The starting design is a nanobody modelled against a helical face and the N-terminal tail of a bacterial DUF86 domain-containing protein.

Target: MTGALADLPLKNKRQFLKNRHNIAAAESYLRRSLEALFDIGRHILAKSFGFPATEYKEIARGLQDKKILNEEEAELMRKMAGYRNRMVHFYHEITPEELHEICLNHLDEINLLLDRMLHSIGKKE

Starting nanobody: DVQLVESGGGLVQAGGSLRLSCAASGFIVGTAYMYWGRQAPGKGREWVSGITPFDLLIAYASSVKGRFTISRDNAKNTLYLQMNNLKPEDTALYYCARLVLRGDGRIYWGQGTQVTVSS

Structure prediction before any mutation:
Amino acid sequence: MTGALADLPLKNKRQFLKNRHNIAAAESYLRRSLEALFDIGRHILAKSFGFPATEYKEIARGLQDKKILNEEEAELMRKMAGYRNRMVHFYHEITPEELHEICLNHLDEINLLLDRMLHSIGKKE
Amino acid sequence: DVQLVESGGGLVQAGGSLRLSCAASGFIVGTAYMYWGRQAPGKGREWVSGITPFDLLIAYASSVKGRFTISRDNAKNTLYLQMNNLKPEDTALYYCARLVLRGDGRIYWGQGTQVTVSS
Repeated sequence: MTGALADLPLKNKRQFLKNRHNIAAAESYLRRSLEALFDIGRHILAKSFGFPATEYKEIARGLQDKKILNEEEAELMRKMAGYRNRMVHFYHEITPEELHEICLNHLDEINLLLDRMLHSIGKKE
Repeated sequence: DVQLVESGGGLVQAGGSLRLSCAASGFIVGTAYMYWGRQAPGKGREWVSGITPFDLLIAYASSVKGRFTISRDNAKNTLYLQMNNLKPEDTALYYCARLVLRGDGRIYWGQGTQVTVSS
């Protein structure tokens, strides 16, 4: 479960979409959650492998190359990079309906990626 | 000076519950990347649950998902792990940790608290 995002009324689509505060909160929480995900990934590459990545696509590729993520998981991480880039650079292109769908149906993918990365961090260094 | 002090471990029967605490000093828990890990005898350290600054992301290892809940109380500067429906395979020394993403990327671990689950 993804922390603050889970506090929104995601199960009631009409209620969620009716209140602009839900939409603004979901956008902020999702964007910041994705940034935190990539911060962890960047840390793993830099600390454990000496591979300093700056862009999100580099982070996803690096995690695949270092076998932290398999091919399918790396593709999911690239998809998450795409969502974050759209929120930052193309913010009018994510509709409230798409934002709701991502928060309702794709948080498990974020959790999967966190699980894979935290498994790597949990080992004693 | 960063310190992490775990408590709340003990002996419990399978199906039981425990709540672990990690009292932190030297930093603000709510703004840190925090984790629980565990180490069973003769095994390597295993991550259990993690929480990012401001509770933006919370993650669980598949073996504990649905049974364990990570949380924190910023007023007490304390991280918690609520462990329900405990199983013998949960027996381990449990550690809390702080991951520092800036600077040297150091992980600060506490001394740990023992959890023993009898069948």

Numbering runs sequentially along each chain, without an antibody scheme. The binder's CDR2 lies along the tail, with Leu57 and Ala59 against target Leu114. Tyr33 in CDR1 meets target Ile40, framework Trp47 hydrogen-bonds to target Asp115, and CDR3 reaches target Asp39, His43 and Lys47.

All structures and mutation effects here come from computer predictions, with nothing measured. Each round mutates the parent sequence, the best binder so far.

## Round 1

Q: What does Gly105→Asp/Ile107→Thr do in CDR3?

A: The modelled interface is essentially unchanged, so the parent stays. Asp105 makes a backbone hydrogen bond to target Lys47, which glycine only grazed. Position 107 trades a faint contact with target Ile121 for one with His43.

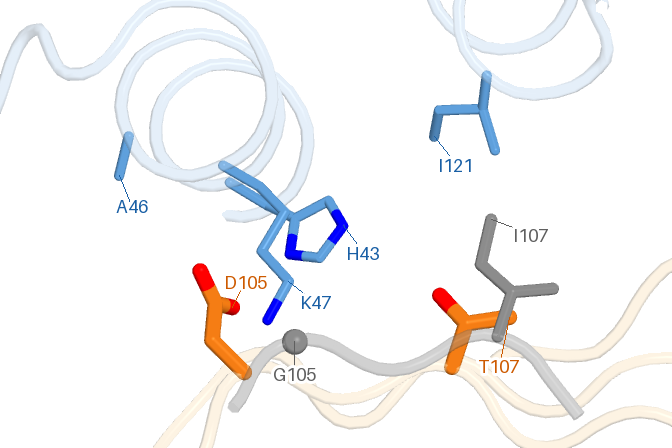
Gly105→Asp/Ile107→Thr, with old side chains gray, new ones orange, and target His43, Ala46, Lys47 and Ile121 blue. These views use one predicted model apiece and draw its polar contacts as dashes; the text goes by what most predictions agree on, which may be fewer bonds.

## Round 2

Q: How does Ile58→Pro/Ile107→Leu fare?

A: The pair is computed to be unfavorable and is dropped. Ile58 rested against target Gly3 and Ile107 brushed target Ile121, but the mutant cannot be placed reliably. Proline may distort the CDR2 backbone beside the tail, though its effect is not isolated.

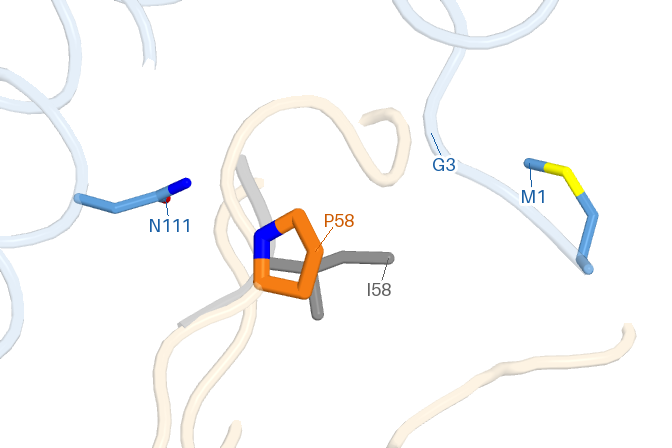
Ile58→Pro beside target Met1, Gly3 and Asn111.

## Round 3

Q: What follows from Tyr33→Phe in CDR1?

A: The modelled interface improves, and Phe33 joins the parent sequence. The ring keeps its contact with target Ile40 and adds Leu118. Losing the hydroxyl probably suits these hydrophobic neighbors.

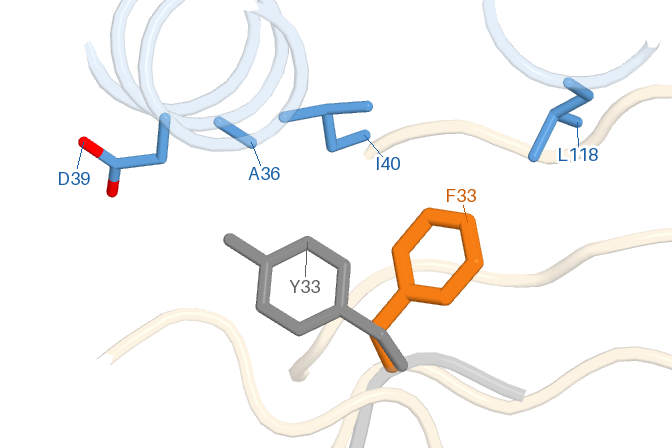
Tyr33→Phe among target Ala36, Asp39, Ile40 and Leu118.

## Round 4

Q: What happens with Ile58→Met/Arg102→His?

A: Predicted binding holds level, and neither is kept. Met58 only skims the target's tail, while His102 in CDR3 loses arginine's salt bridge to target Asp39. That bridge may contribute little.

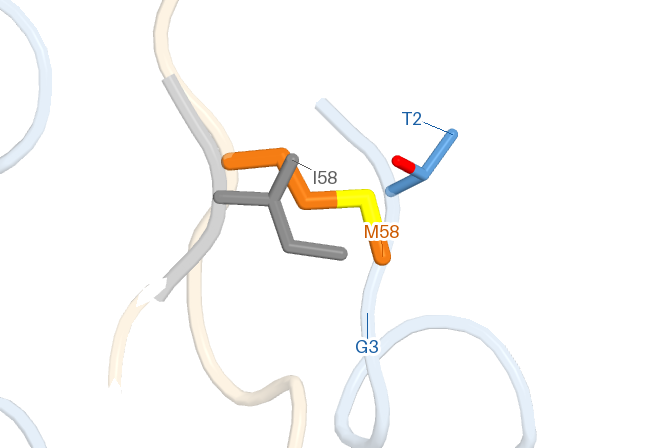
Ile58→Met next to target Thr2 and Gly3.

## Round 5

Q: How does CDR1 respond to Tyr35→Pro?

A: The computed effect is neutral, leaving the parent in place. A light touch on target Ile121 disappears and the pose shifts. Binder Phe54 settles against target Arg32 and binder Ile107 against target His43, perhaps offsetting contacts lost by binder Leu101.

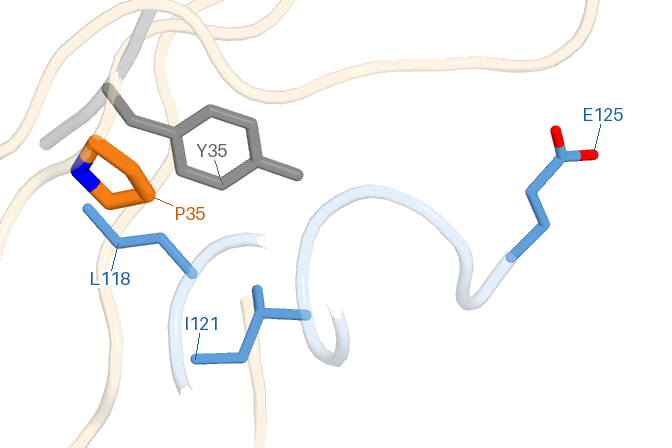
Tyr35→Pro with target Leu118, Ile121 and Glu125.

## Round 6

Q: What comes of Ala59→Tyr in CDR2?

A: It is predicted to diminish binding sharply and is discarded. Alanine's methyl group sat against target Leu114, whereas tyrosine yields no dependable pose. There is probably too little room for a ring.

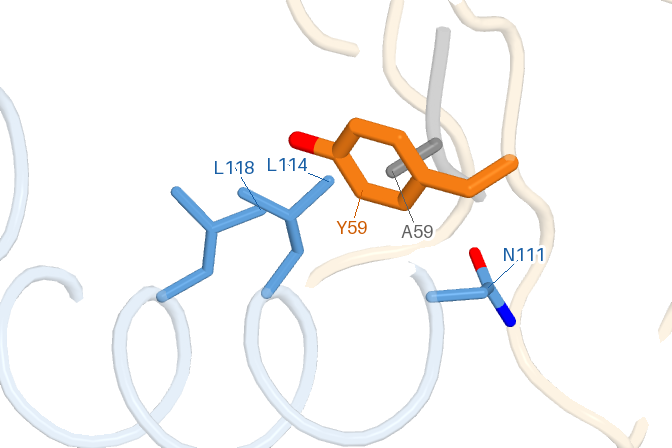
Ala59→Tyr near target Asn111, Leu114 and Leu118.

## Round 7

Q: What is the effect of Phe33→Leu/Tyr35→Glu?

A: The modelled interface deteriorates, so the parent stands. The CDR1 rings met target Ile40, Leu118 and, faintly, Ile121; without them, placement is uncertain. Either a smaller side chain or a new charge could suit this nonpolar patch poorly.

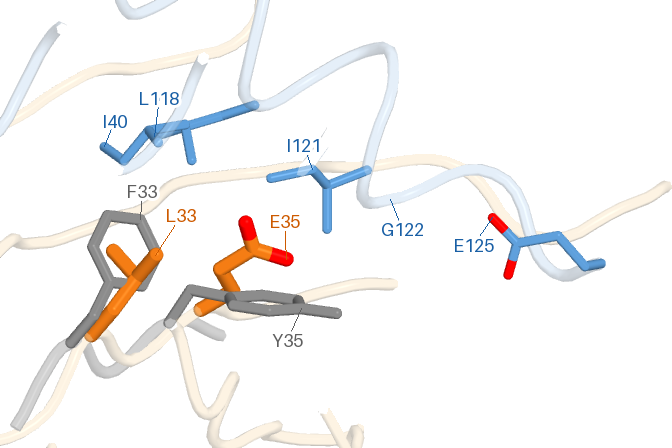
Phe33→Leu/Tyr35→Glu with target Ile40, Leu118, Ile121 and Glu125.

## Round 8

Q: Where does Phe33→Tyr/Phe54→Gly lead?

A: Predicted binding diminishes, and the pair is dropped. No reliable pose emerges. Restoring the hydroxyl near target Ile40 and Leu118 undoes round 3 and likely contributes. The cost of removing Phe54, which only grazed target Arg32, is unclear.

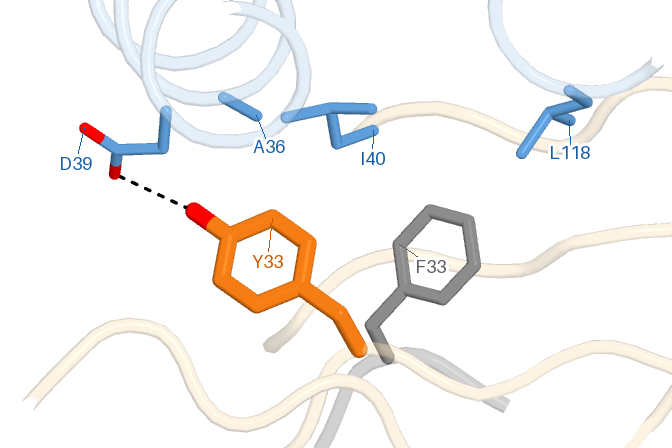
Phe33→Tyr among target Ala36, Asp39, Ile40 and Leu118.

## Round 9

Q: What does Thr52→Phe/Ile107→Thr bring?

A: The pair is computed to be favorable, and both carry forward. In CDR2, threonine hardly reached target Ala36 and Ile40, while the larger Phe52 presses against target Ala36 and Leu114. Thr107 replaces a faint contact with a hydrogen bond to target His43. Binder Leu56 also gains backbone hydrogen bonds to target Ala4 and Leu5. Fuller hydrophobic packing and the new bonds may both help, but neither mutation can be credited alone.

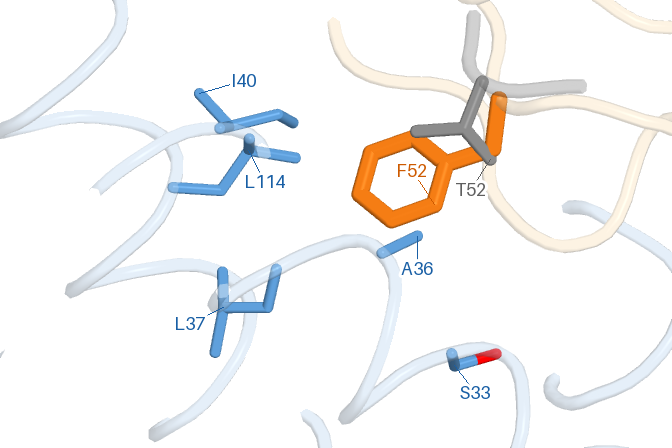
Thr52→Phe facing target Ser33, Ala36, Leu37, Ile40 and Leu114.

## Round 10

Q: How does Ile58→Trp/Val100→Leu compare?

A: The modelled interface is about as good as before, and neither is adopted. Trp58 preserves the backbone hydrogen bond to target Thr2 and adds contact with Gly3. Leu100 reaches target Asp39, Ile40 and His43, but binder Leu101 releases the first two, suggesting that one neighbor simply replaces another.

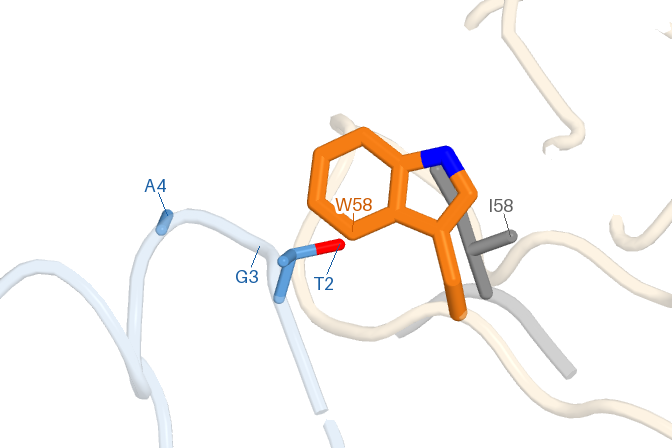
Ile58→Trp along target Thr2, Gly3 and Ala4.

## Round 11

Q: What does Leu56→His/Leu57→Val do in CDR2?

A: The modelled interface deteriorates severely, and the leucines stay. Leu56 lay against target Tyr29 and Arg32, and Leu57 nestled among target Met1, Leu5, Ser33 and Ile110. The mutant has no trustworthy pose, perhaps because a polar ring and a shorter branch cannot fill these sites.

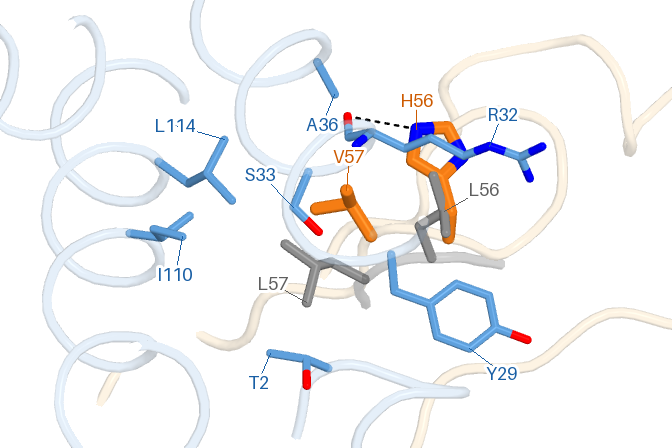
Leu56→His/Leu57→Val with target Tyr29, Arg32, Ser33, Ile110 and Leu114.

## Round 12

Q: What results from Gly105→Ala in CDR3?

A: It is predicted to boost binding and enters the parent sequence. The contacts do not explain why: glycine's backbone hydrogen bond to target Lys47 gives way to a slight touch on His43. Alanine might help by restricting the loop's flexibility.

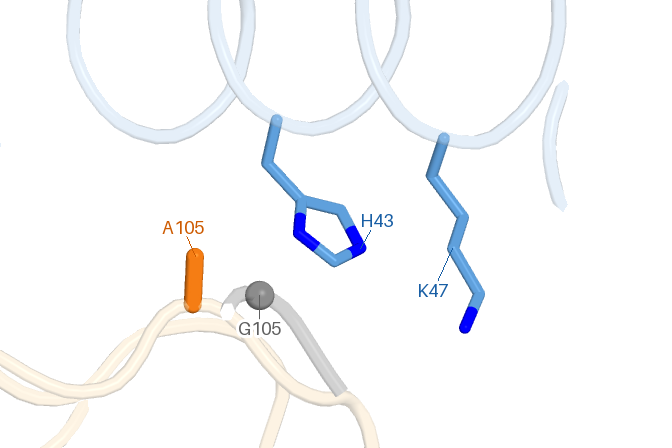
Gly105→Ala beside target His43 and Lys47.

## Round 13

Q: How does Phe54→Glu/Arg106→Tyr turn out?

A: The modelled interface improves, and both are retained. Before and after, position 54 only brushes target Arg32 and position 106 target His43, so contacts offer no explanation. Glutamate could attract the nearby arginine, but the mutations are not tested separately.

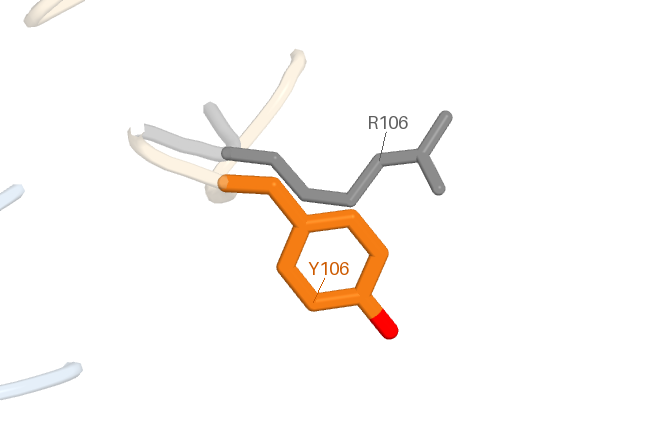
Arg106→Tyr, with no target residue close enough to be drawn.

## Round 14

Q: What about Ile28→Thr in CDR1?

A: Predicted binding is much the same, so Ile28 remains. Neither side chain has a lasting contact with the target, which probably explains the tolerance, although binder Leu99 loses contact with target Ile40.

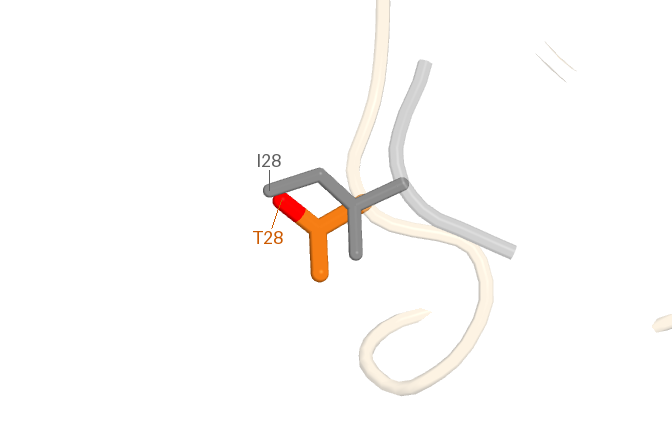
Ile28→Thr, with no target residue near enough to show.

## Round 15

Q: What follows from Phe52→Val/Ala105→Gly?

A: The combination is computed to be unfavorable and is set aside. Valine keeps target Leu114 but loses Ser33 and Ala36. Gly105 lacks the backbone hydrogen bond that Ala105 makes to target His43 in this parent. The pose shifts, and binder Trp47 loses its hydrogen bond to target Asp115. Since this also undoes round 12, valine cannot take all the blame.

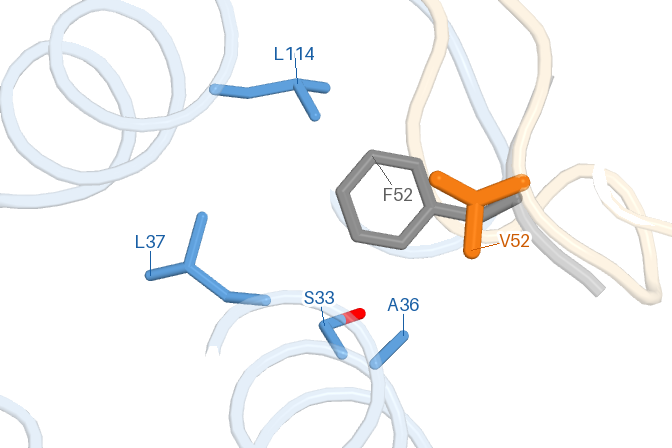
Phe52→Val facing target Ser33, Ala36, Leu37 and Leu114.

## Round 16

Q: What happens with Phe52→Val/Ile58→Thr?

A: Predicted binding diminishes greatly, and neither is kept. Val52 again holds only target Leu114. Thr58 loses the backbone hydrogen bond to target Thr2, and binder Leu56 loses those to target Ala4 and Leu5. Together, the mutations appear to loosen CDR2 from both helix and tail.

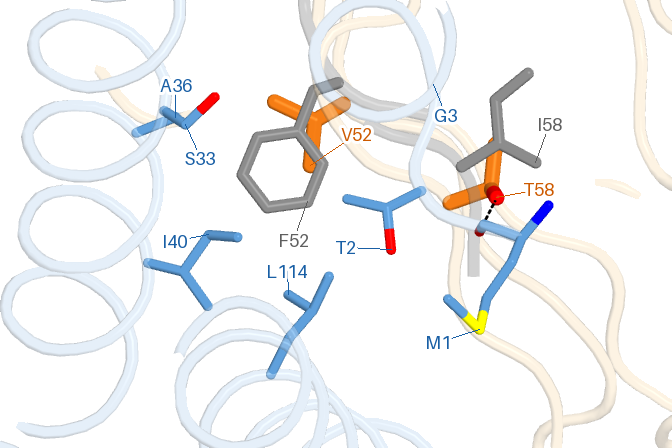
Phe52→Val/Ile58→Thr with target Met1, Thr2, Gly3, Ser33, Ala36 and Leu114.

## What this target wants

The best design comes from round 13 and carries Tyr33→Phe/Thr52→Phe/Phe54→Glu/Gly105→Ala/Arg106→Tyr/Ile107→Thr. Its modelled interface is far better than the starting one, though predicted with only moderate confidence.

Final nanobody: DVQLVESGGGLVQAGGSLRLSCAASGFIVGTAFMYWGRQAPGKGREWVSGIFPEDLLIAYASSVKGRFTISRDNAKNTLYLQMNNLKPEDTALYYCARLVLRGDAYTYWGQGTQVTVSS

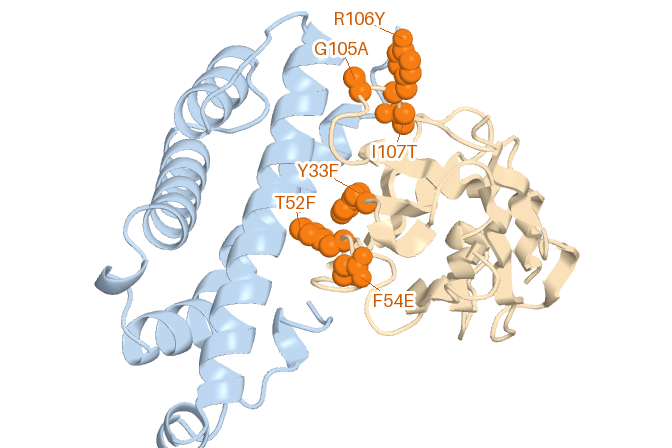
The final complex, with the target pale blue, the binder pale orange and the mutated side chains as orange spheres.

The predictions favor hydrophobic side chains across the target's helices: binder Phe33 against target Ile40, Leu114 and Leu118, Phe52 against target Ser33, Ala36 and Leu114, and leucines at 56 and 57. Binder residues 55, 56 and 58 hold the target's tail through backbone hydrogen bonds. Trp47, never varied, engages target Asp115 and Leu118.

In CDR3, Leu99 and Val100 cover target Ile40 and His43, while Ala105's backbone and the polar Thr107 hydrogen-bond to that histidine. Binder Glu54 and Tyr106 are favored as a pair, for uncertain reasons.

The predictions argue against a bulky ring at binder position 59, a ring hydroxyl at 33 and glycine at 105. Paired mutations also suggest avoiding smaller side chains at 52 and 57, histidine at 56, and proline or threonine at 58.